The target is dihydrofolate reductase from Spiroplasma, the enzyme that reduces dihydrofolate to tetrahydrofolate. The site considered here spans helices, strands and loops, and mixes hydrophobic side chains with charged ones.

Target sequence: MIKLIWAQTKSGIIGKDNKLPWKISQEMAFFKAMTINKAILMGRKTFEAIGSKALPDRQNFVLSSQNTSNSDNLEWIKDVNELIQKYKNNNKEDLMVIGGSQVYKLLFPFADELIVSIIKKDYDGDTKFPDLSFSDFRVYSEEEYDDFIVKKYERIF

Starting minibinder, 67 residues: GMEEAIRRIRSLAERGEEREAMRAAREAILEFPRVELVEEIERILGKHFPPQKVQPLRYVAEYLRDL

The binder faces the site mainly with helices 2 and 4. Each trial makes two mutations in the working design, meaning the best binder so far, and is judged against it. All structures and changes in binding described here are computational predictions, not experimental observations.

## Trial 1: R19→A and L30→D

Both mutations lie in binder helix 2. R19 rests against target F157, while L30 sits among target I84, K88 and F110 and makes a backbone hydrogen bond to Q85. The variant ranks far worse and cannot be placed reliably on the target. A carboxylate probably suits the hydrophobic surroundings of L30 poorly, though shortening R19 may also contribute.

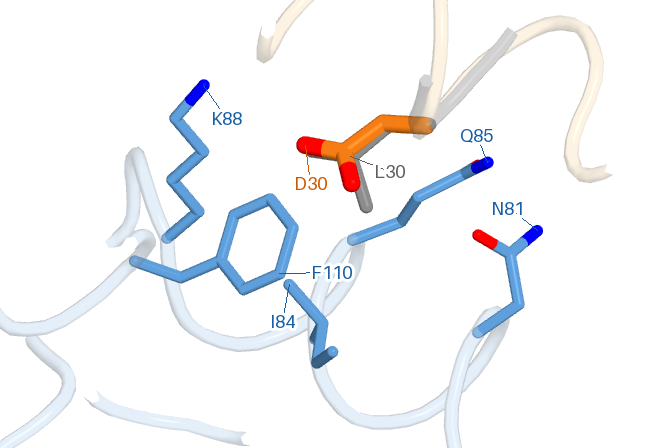
L30→D, overlaid on the earlier design's pose, with the old side chain gray, the new one orange and target I84, K88 and F110 blue. Throughout, dashed lines are the polar contacts of just the one model drawn; the description keeps to bonds found in a majority of the models.

## Trial 2: R26→E and P33→I

Binder R26, in helix 2, touches target F110 and the similarly charged R155, and loop residue P33 meets target N81. Predicted binding is far weaker, with no dependable bound structure. Glutamate might be expected to complement R155, so either arginine offers something else or the loop relies on proline's rigidity.

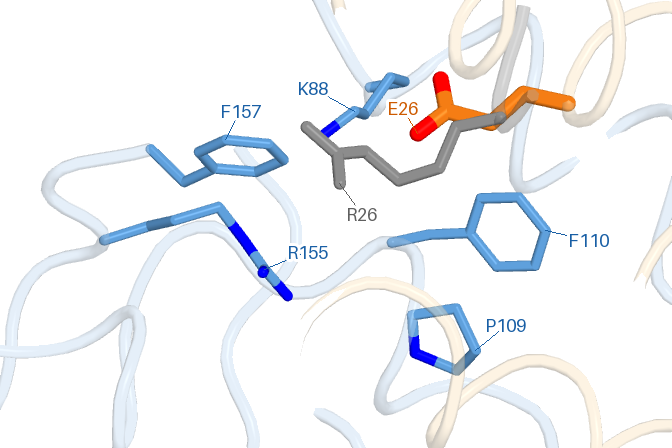
R26→E beside target P109, F110, R155 and F157.

## Trial 3: Y59→E and L67→I

Y59, in binder helix 4, lies against target K105, and the binder's last residue, L67, lies against target D79. This pair ranks far worse. The binder's position becomes uncertain, so contacts cannot show whether losing the ring or reshaping the terminal side chain matters more.

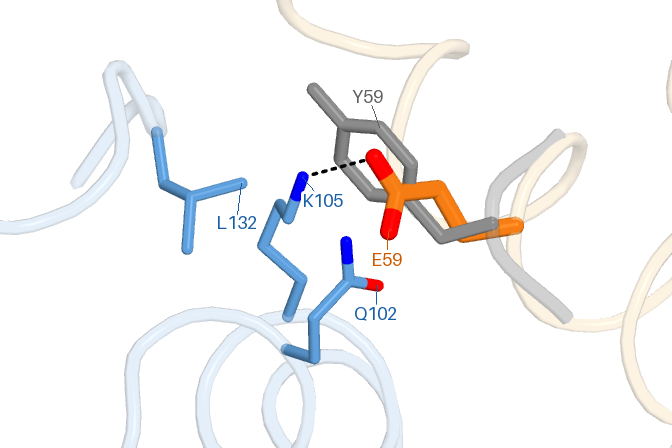
Y59→E with target Q102, K105 and L132.

## Trial 4: Y59→Q and Y63→Q

Two tyrosines of binder helix 4 are replaced. Y59 contacts target K105, while Y63 presses on target V80 and L106 and hydrogen-bonds to the backbone of K78 and V80. Much weaker predicted binding follows, without a credible complex. Glutamine can form hydrogen bonds, but probably lacks the reach and broad packing face of tyrosine.

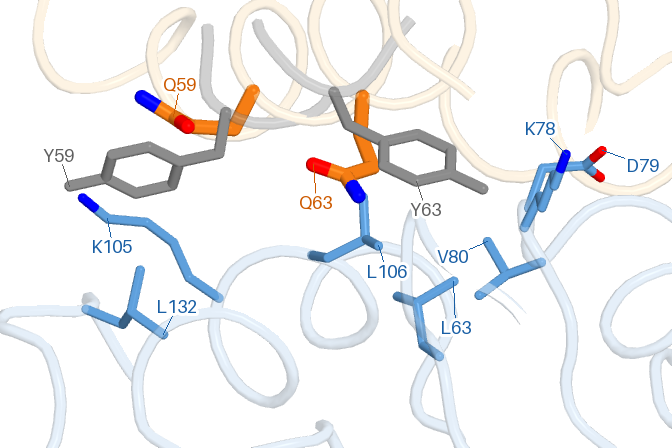
Y63→Q and Y59→Q with target K78, V80, K105 and L106.

## Trial 5: L30→E and Y59→Q

Binder L30 touches target I84, K88 and F110, and binder Y59 touches target K105. The variant ranks worse, and its placement is unresolved. Both mutations trade nonpolar surface for polar groups, a plausible cost that cannot be assigned to either alone.

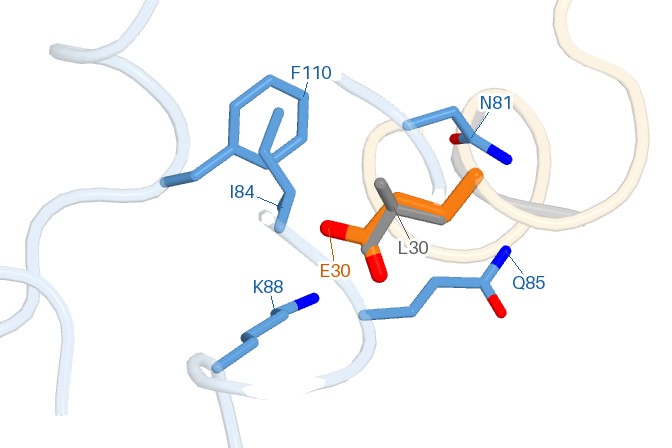
L30→E, overlaid on the earlier design's pose, near target I84, K88 and F110.

## Trial 6: E27→Y and L67→W

E27, in binder helix 2, only grazes target K88, while binder L67 contacts target D79. Predicted binding is far weaker. No reliable complex emerges to explain why, although two large rings might crowd the interface. The starting sequence remains the working design.

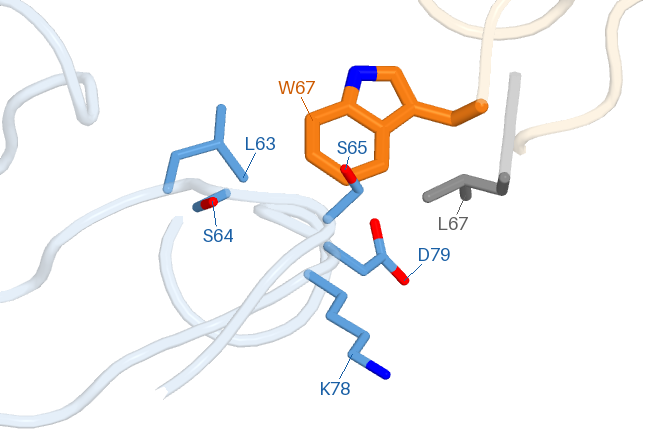
L67→W near target L63, K78 and D79.

## Trial 7: E31→A and Q52→K

Binder E31, in helix 2, has no lasting contact with the target, and Q52, in helix 4, brushes target S133. The variant ranks better and becomes the working design. K52 forms a salt bridge with target D131 and lies against S133, while A31 stays out of contact. Binder E18 also loses its close approach to the like-charged target D136. The new charge pair is the likeliest explanation, but it is not tested separately.

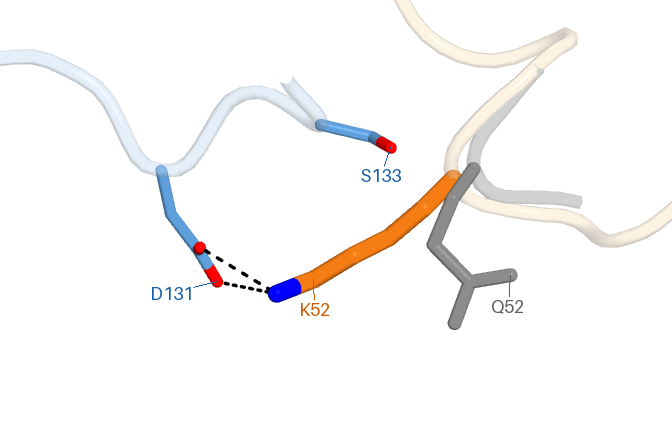
Q52→K with target D131 and S133.

## Trial 8: R26→D and Y63→R

Binder R26 now contacts target R155 and hydrogen-bonds to the F157 backbone. Binder Y63 nestles against target L63, V80 and L106, keeping both backbone hydrogen bonds. The result ranks far worse, with no trustworthy bound arrangement. Aspartate cannot donate arginine's hydrogen bond, and a charge at position 63 probably fits its hydrophobic neighbours badly.

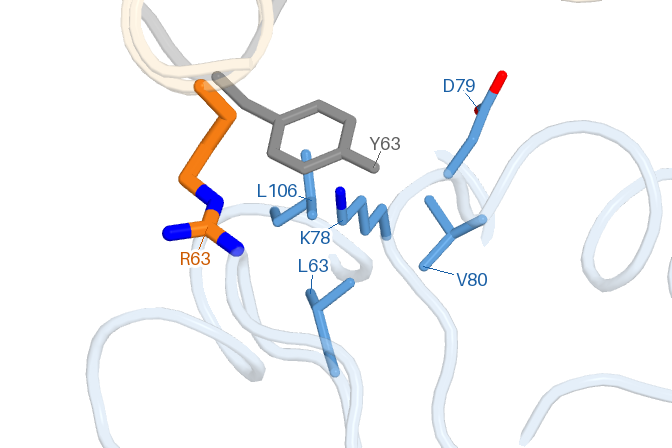
Y63→R, overlaid on the earlier design's pose, among target L63, V80 and L106.

## Trial 9: R19→H and K53→R

Binder R19 leans on target F157. K53, in binder helix 4, hydrogen-bonds to target S135 and both touches and forms a salt bridge with D136. Predicted binding is far stronger, and both mutations are carried forward. H19 keeps the F157 contact, while R53 retains only the salt bridge. The contacts do not explain so large a gain, though histidine may fit the aromatic ring better, or arginine's guanidinium group may pair better with the carboxylate.

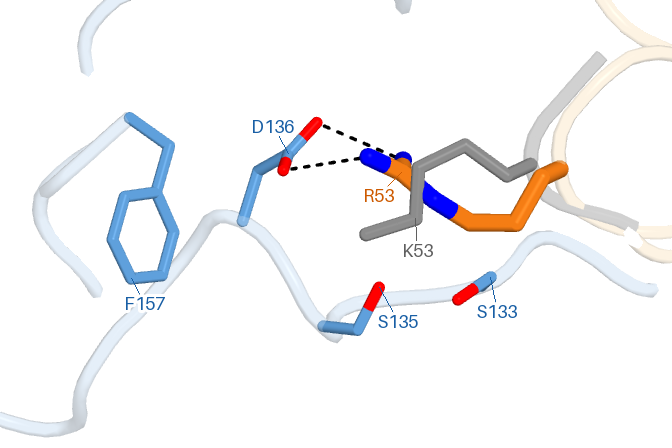
K53→R with target S133, S135, D136 and F157.

## Trial 10: K52→Y and Y59→E

Binder K52 runs along target D131, L132 and S133, forming a salt bridge with D131, and binder Y59 touches target K105 and L132. The ranking is essentially unchanged, and the working design is kept. Y52 contacts only S133, E59 gains a salt bridge with K105, and binder P56 loses target P109. One new charge pair may offset the loss of another. Y59→E, also part of trial 3, is therefore tolerated in at least this setting.

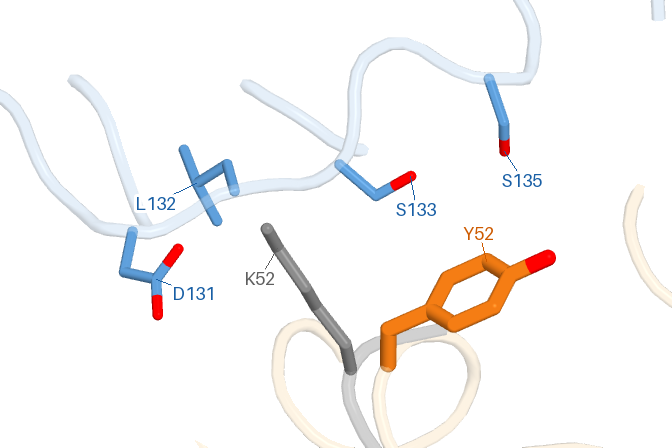
K52→Y beside target D131, L132 and S133.

## Trial 11: R26→I and I29→F

Binder R26 contacts target P109 and R155 and hydrogen-bonds to the F157 backbone. Its helix 2 neighbour I29 just reaches target F110. The variant ranks far worse. F29 settles against F110, but I26 makes only glancing contacts and no hydrogen bond. The added aromatic packing apparently cannot replace what arginine supplies.

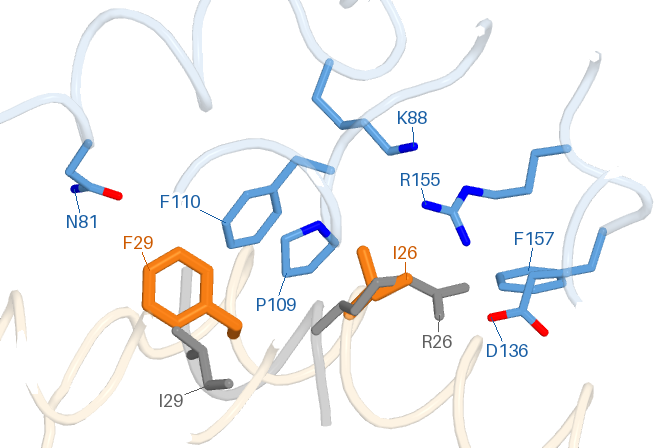
R26→I and I29→F with target P109, F110, R155 and F157.

## Trial 12: Y59→W and L67→E

Binder Y59 rests on target K105 and L132, and binder L67 on target D79. Predicted binding is weaker. W59 keeps both contacts and adds target P130, whereas E67 brings a negative charge close to D79. That repulsion may outweigh any benefit of the larger ring.

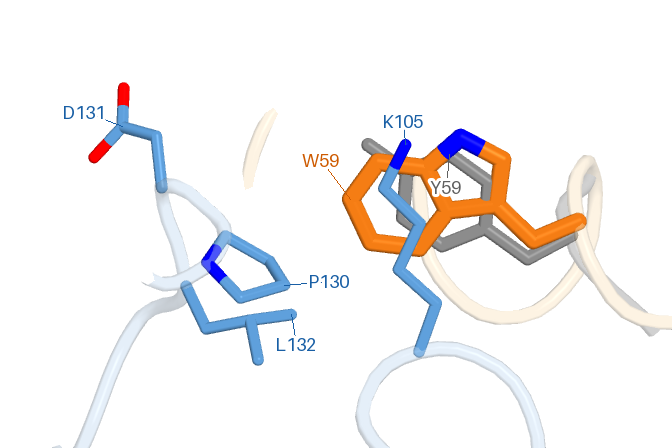
Y59→W with target K105, P130 and L132.

## Trial 13: I29→L and L67→V

Binder I29 lightly touches target F110, and binder L67 sits against target D79. The pair ranks worse. L29 remains marginal, while V67 has no steady contact. Elsewhere, binder Y63 stops packing against target V80, and binder P56 gains target L132. Valine may be too short to hold this end of the binder in place.

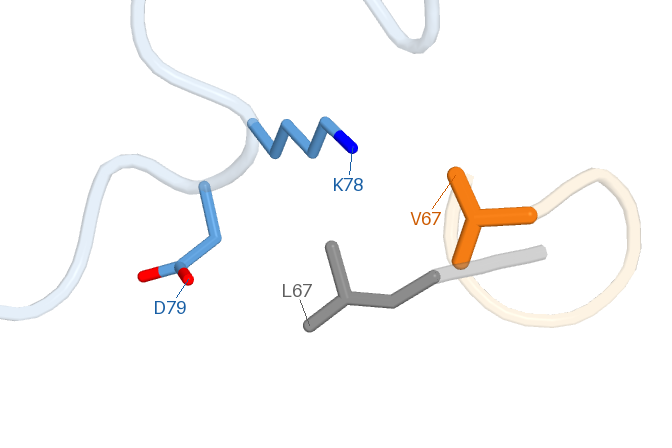
L67→V near target K78 and D79.

## Trial 14: E42→V and P51→A

Neither E42, in binder helix 3, nor P51, in helix 4, makes sustained contact with the target. Predicted binding is stronger, and both mutations enter the working design. The new side chains also stay out of contact, but binder P56 now meets target F108 and binder L57 meets target P109. The effect is probably indirect, perhaps a small change in how helix 4 sits.

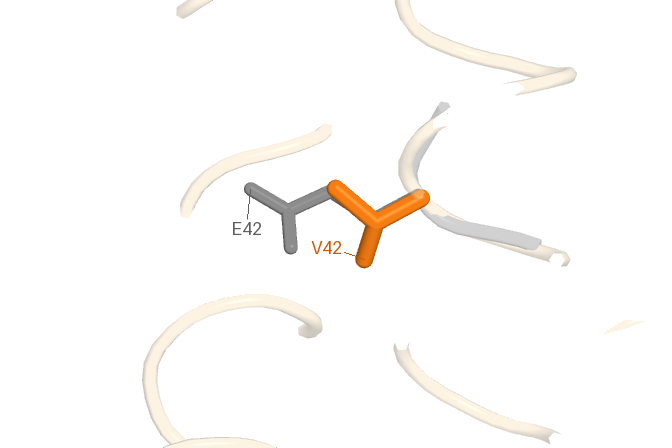
E42→V, with no target residue close enough to be drawn.

## Trial 15: R26→N and L30→Y

Binder R26, still near target R155, now lies on P109, hydrogen-bonds to the P109 and F157 backbones and forms a salt bridge with D136. Binder L30 contacts target I84 and F110, with a backbone hydrogen bond to Q85. The variant ranks far worse. N26 keeps only the P109 interactions, and Y30 leaves F110 while adding packing against Q85 and K88 and a hydrogen bond to target N89. Binder H19, R23 and I29 also gain contacts, but these apparently do not compensate for arginine's reach, leucine's fit or both.

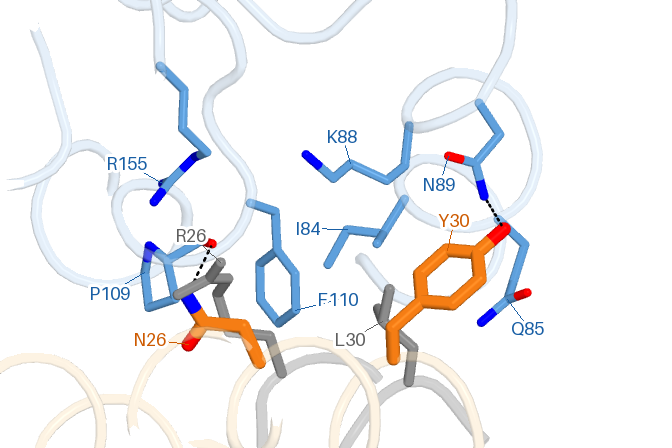
L30→Y and R26→N with target I84, N89, P109 and F110.

## Trial 16: R26→E and L67→I

Binder R26 links target P109, D136 and F157, while binder L67 touches target D79. Predicted binding is much weaker. E26 still touches P109 but loses the hydrogen bonds and faces D136 with a like charge. I67 makes no stable contact and binder Y63 loses its hold on target V80, echoing trial 13. Both mutations plausibly hurt, despite added contacts from binder L30 and P56.

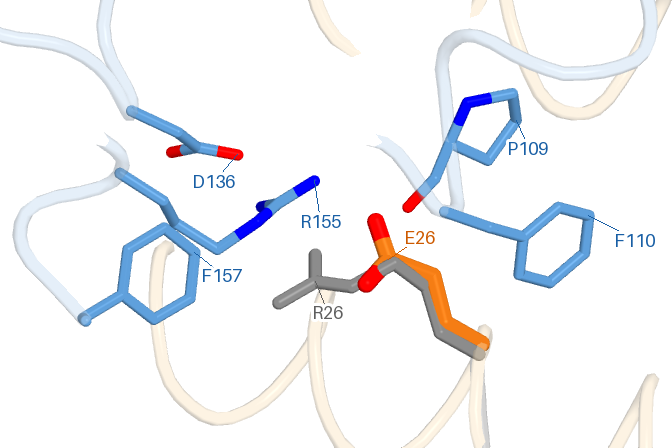
R26→E with target P109, D136, R155 and F157.

## Trial 17: H19→F and R53→M

Binder H19 lies against target F157, and binder R53 pairs with target D136. This variant ranks far worse. F19 preserves the F157 contact, but M53 has no steady partner, and binder K52 loses target D131 and L132. New contacts from binder P56, Y59 and V60 do not make up the difference, suggesting that the two lost salt bridges matter more.

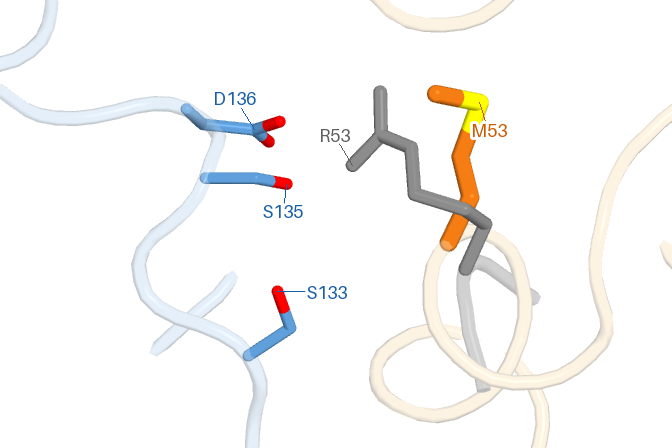
R53→M near target S133, S135 and D136.

## The final design

The best design overall comes from trial 14 and carries R19→H, E31→A, E42→V, P51→A, Q52→K and K53→R. It ranks far better than the start, and its interface is predicted with confidence.

Final sequence: GMEEAIRRIRSLAERGEEHEAMRAAREAILAFPRVELVEEIVRILGKHFPAKRVQPLRYVAEYLRDL

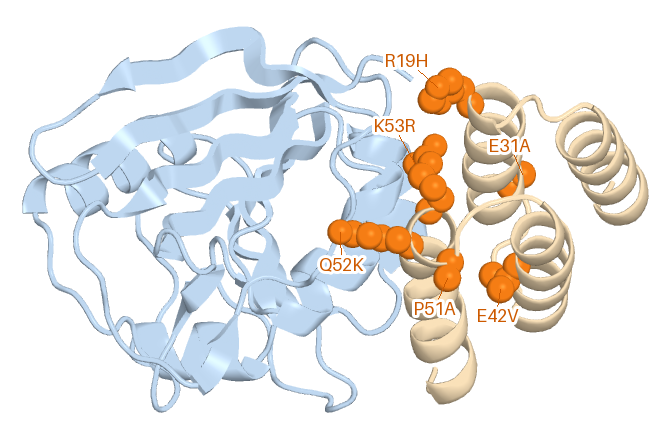
The final complex, with the target pale blue, the binder pale orange and side chains that differ from the start as orange spheres.

## What this target wants from a binder

Because mutations always come in pairs, preferences at single positions are inferences. The predictions favor long, positively charged side chains facing the target's acidic loop, with binder K52 at target D131 and binder R53 and R26 at D136. R26 also donates hydrogen bonds to the target backbone, and every variant lacking it ranks far worse, despite the nearby target R155.

For packing, the predictions favor binder L30 against target I84 and F110, and binder Y63 against target L63, V80 and L106, where tyrosine also reaches the backbone. Binder H19 covers target F157, P56 and L57 cover the F108 and P109 patch, and L67 reaches D79. Position 59, facing target K105, accepts tyrosine or, in one setting, glutamate. Positions outside the interface can also improve predicted binding.

The predictions argue against acidic or shorter side chains at binder position 26, acids at 30, loss of the ring at 63, loss of the charge at 53 and any tested replacement for leucine at 67. Extra contacts elsewhere do not rescue predicted binding when these interactions are given up.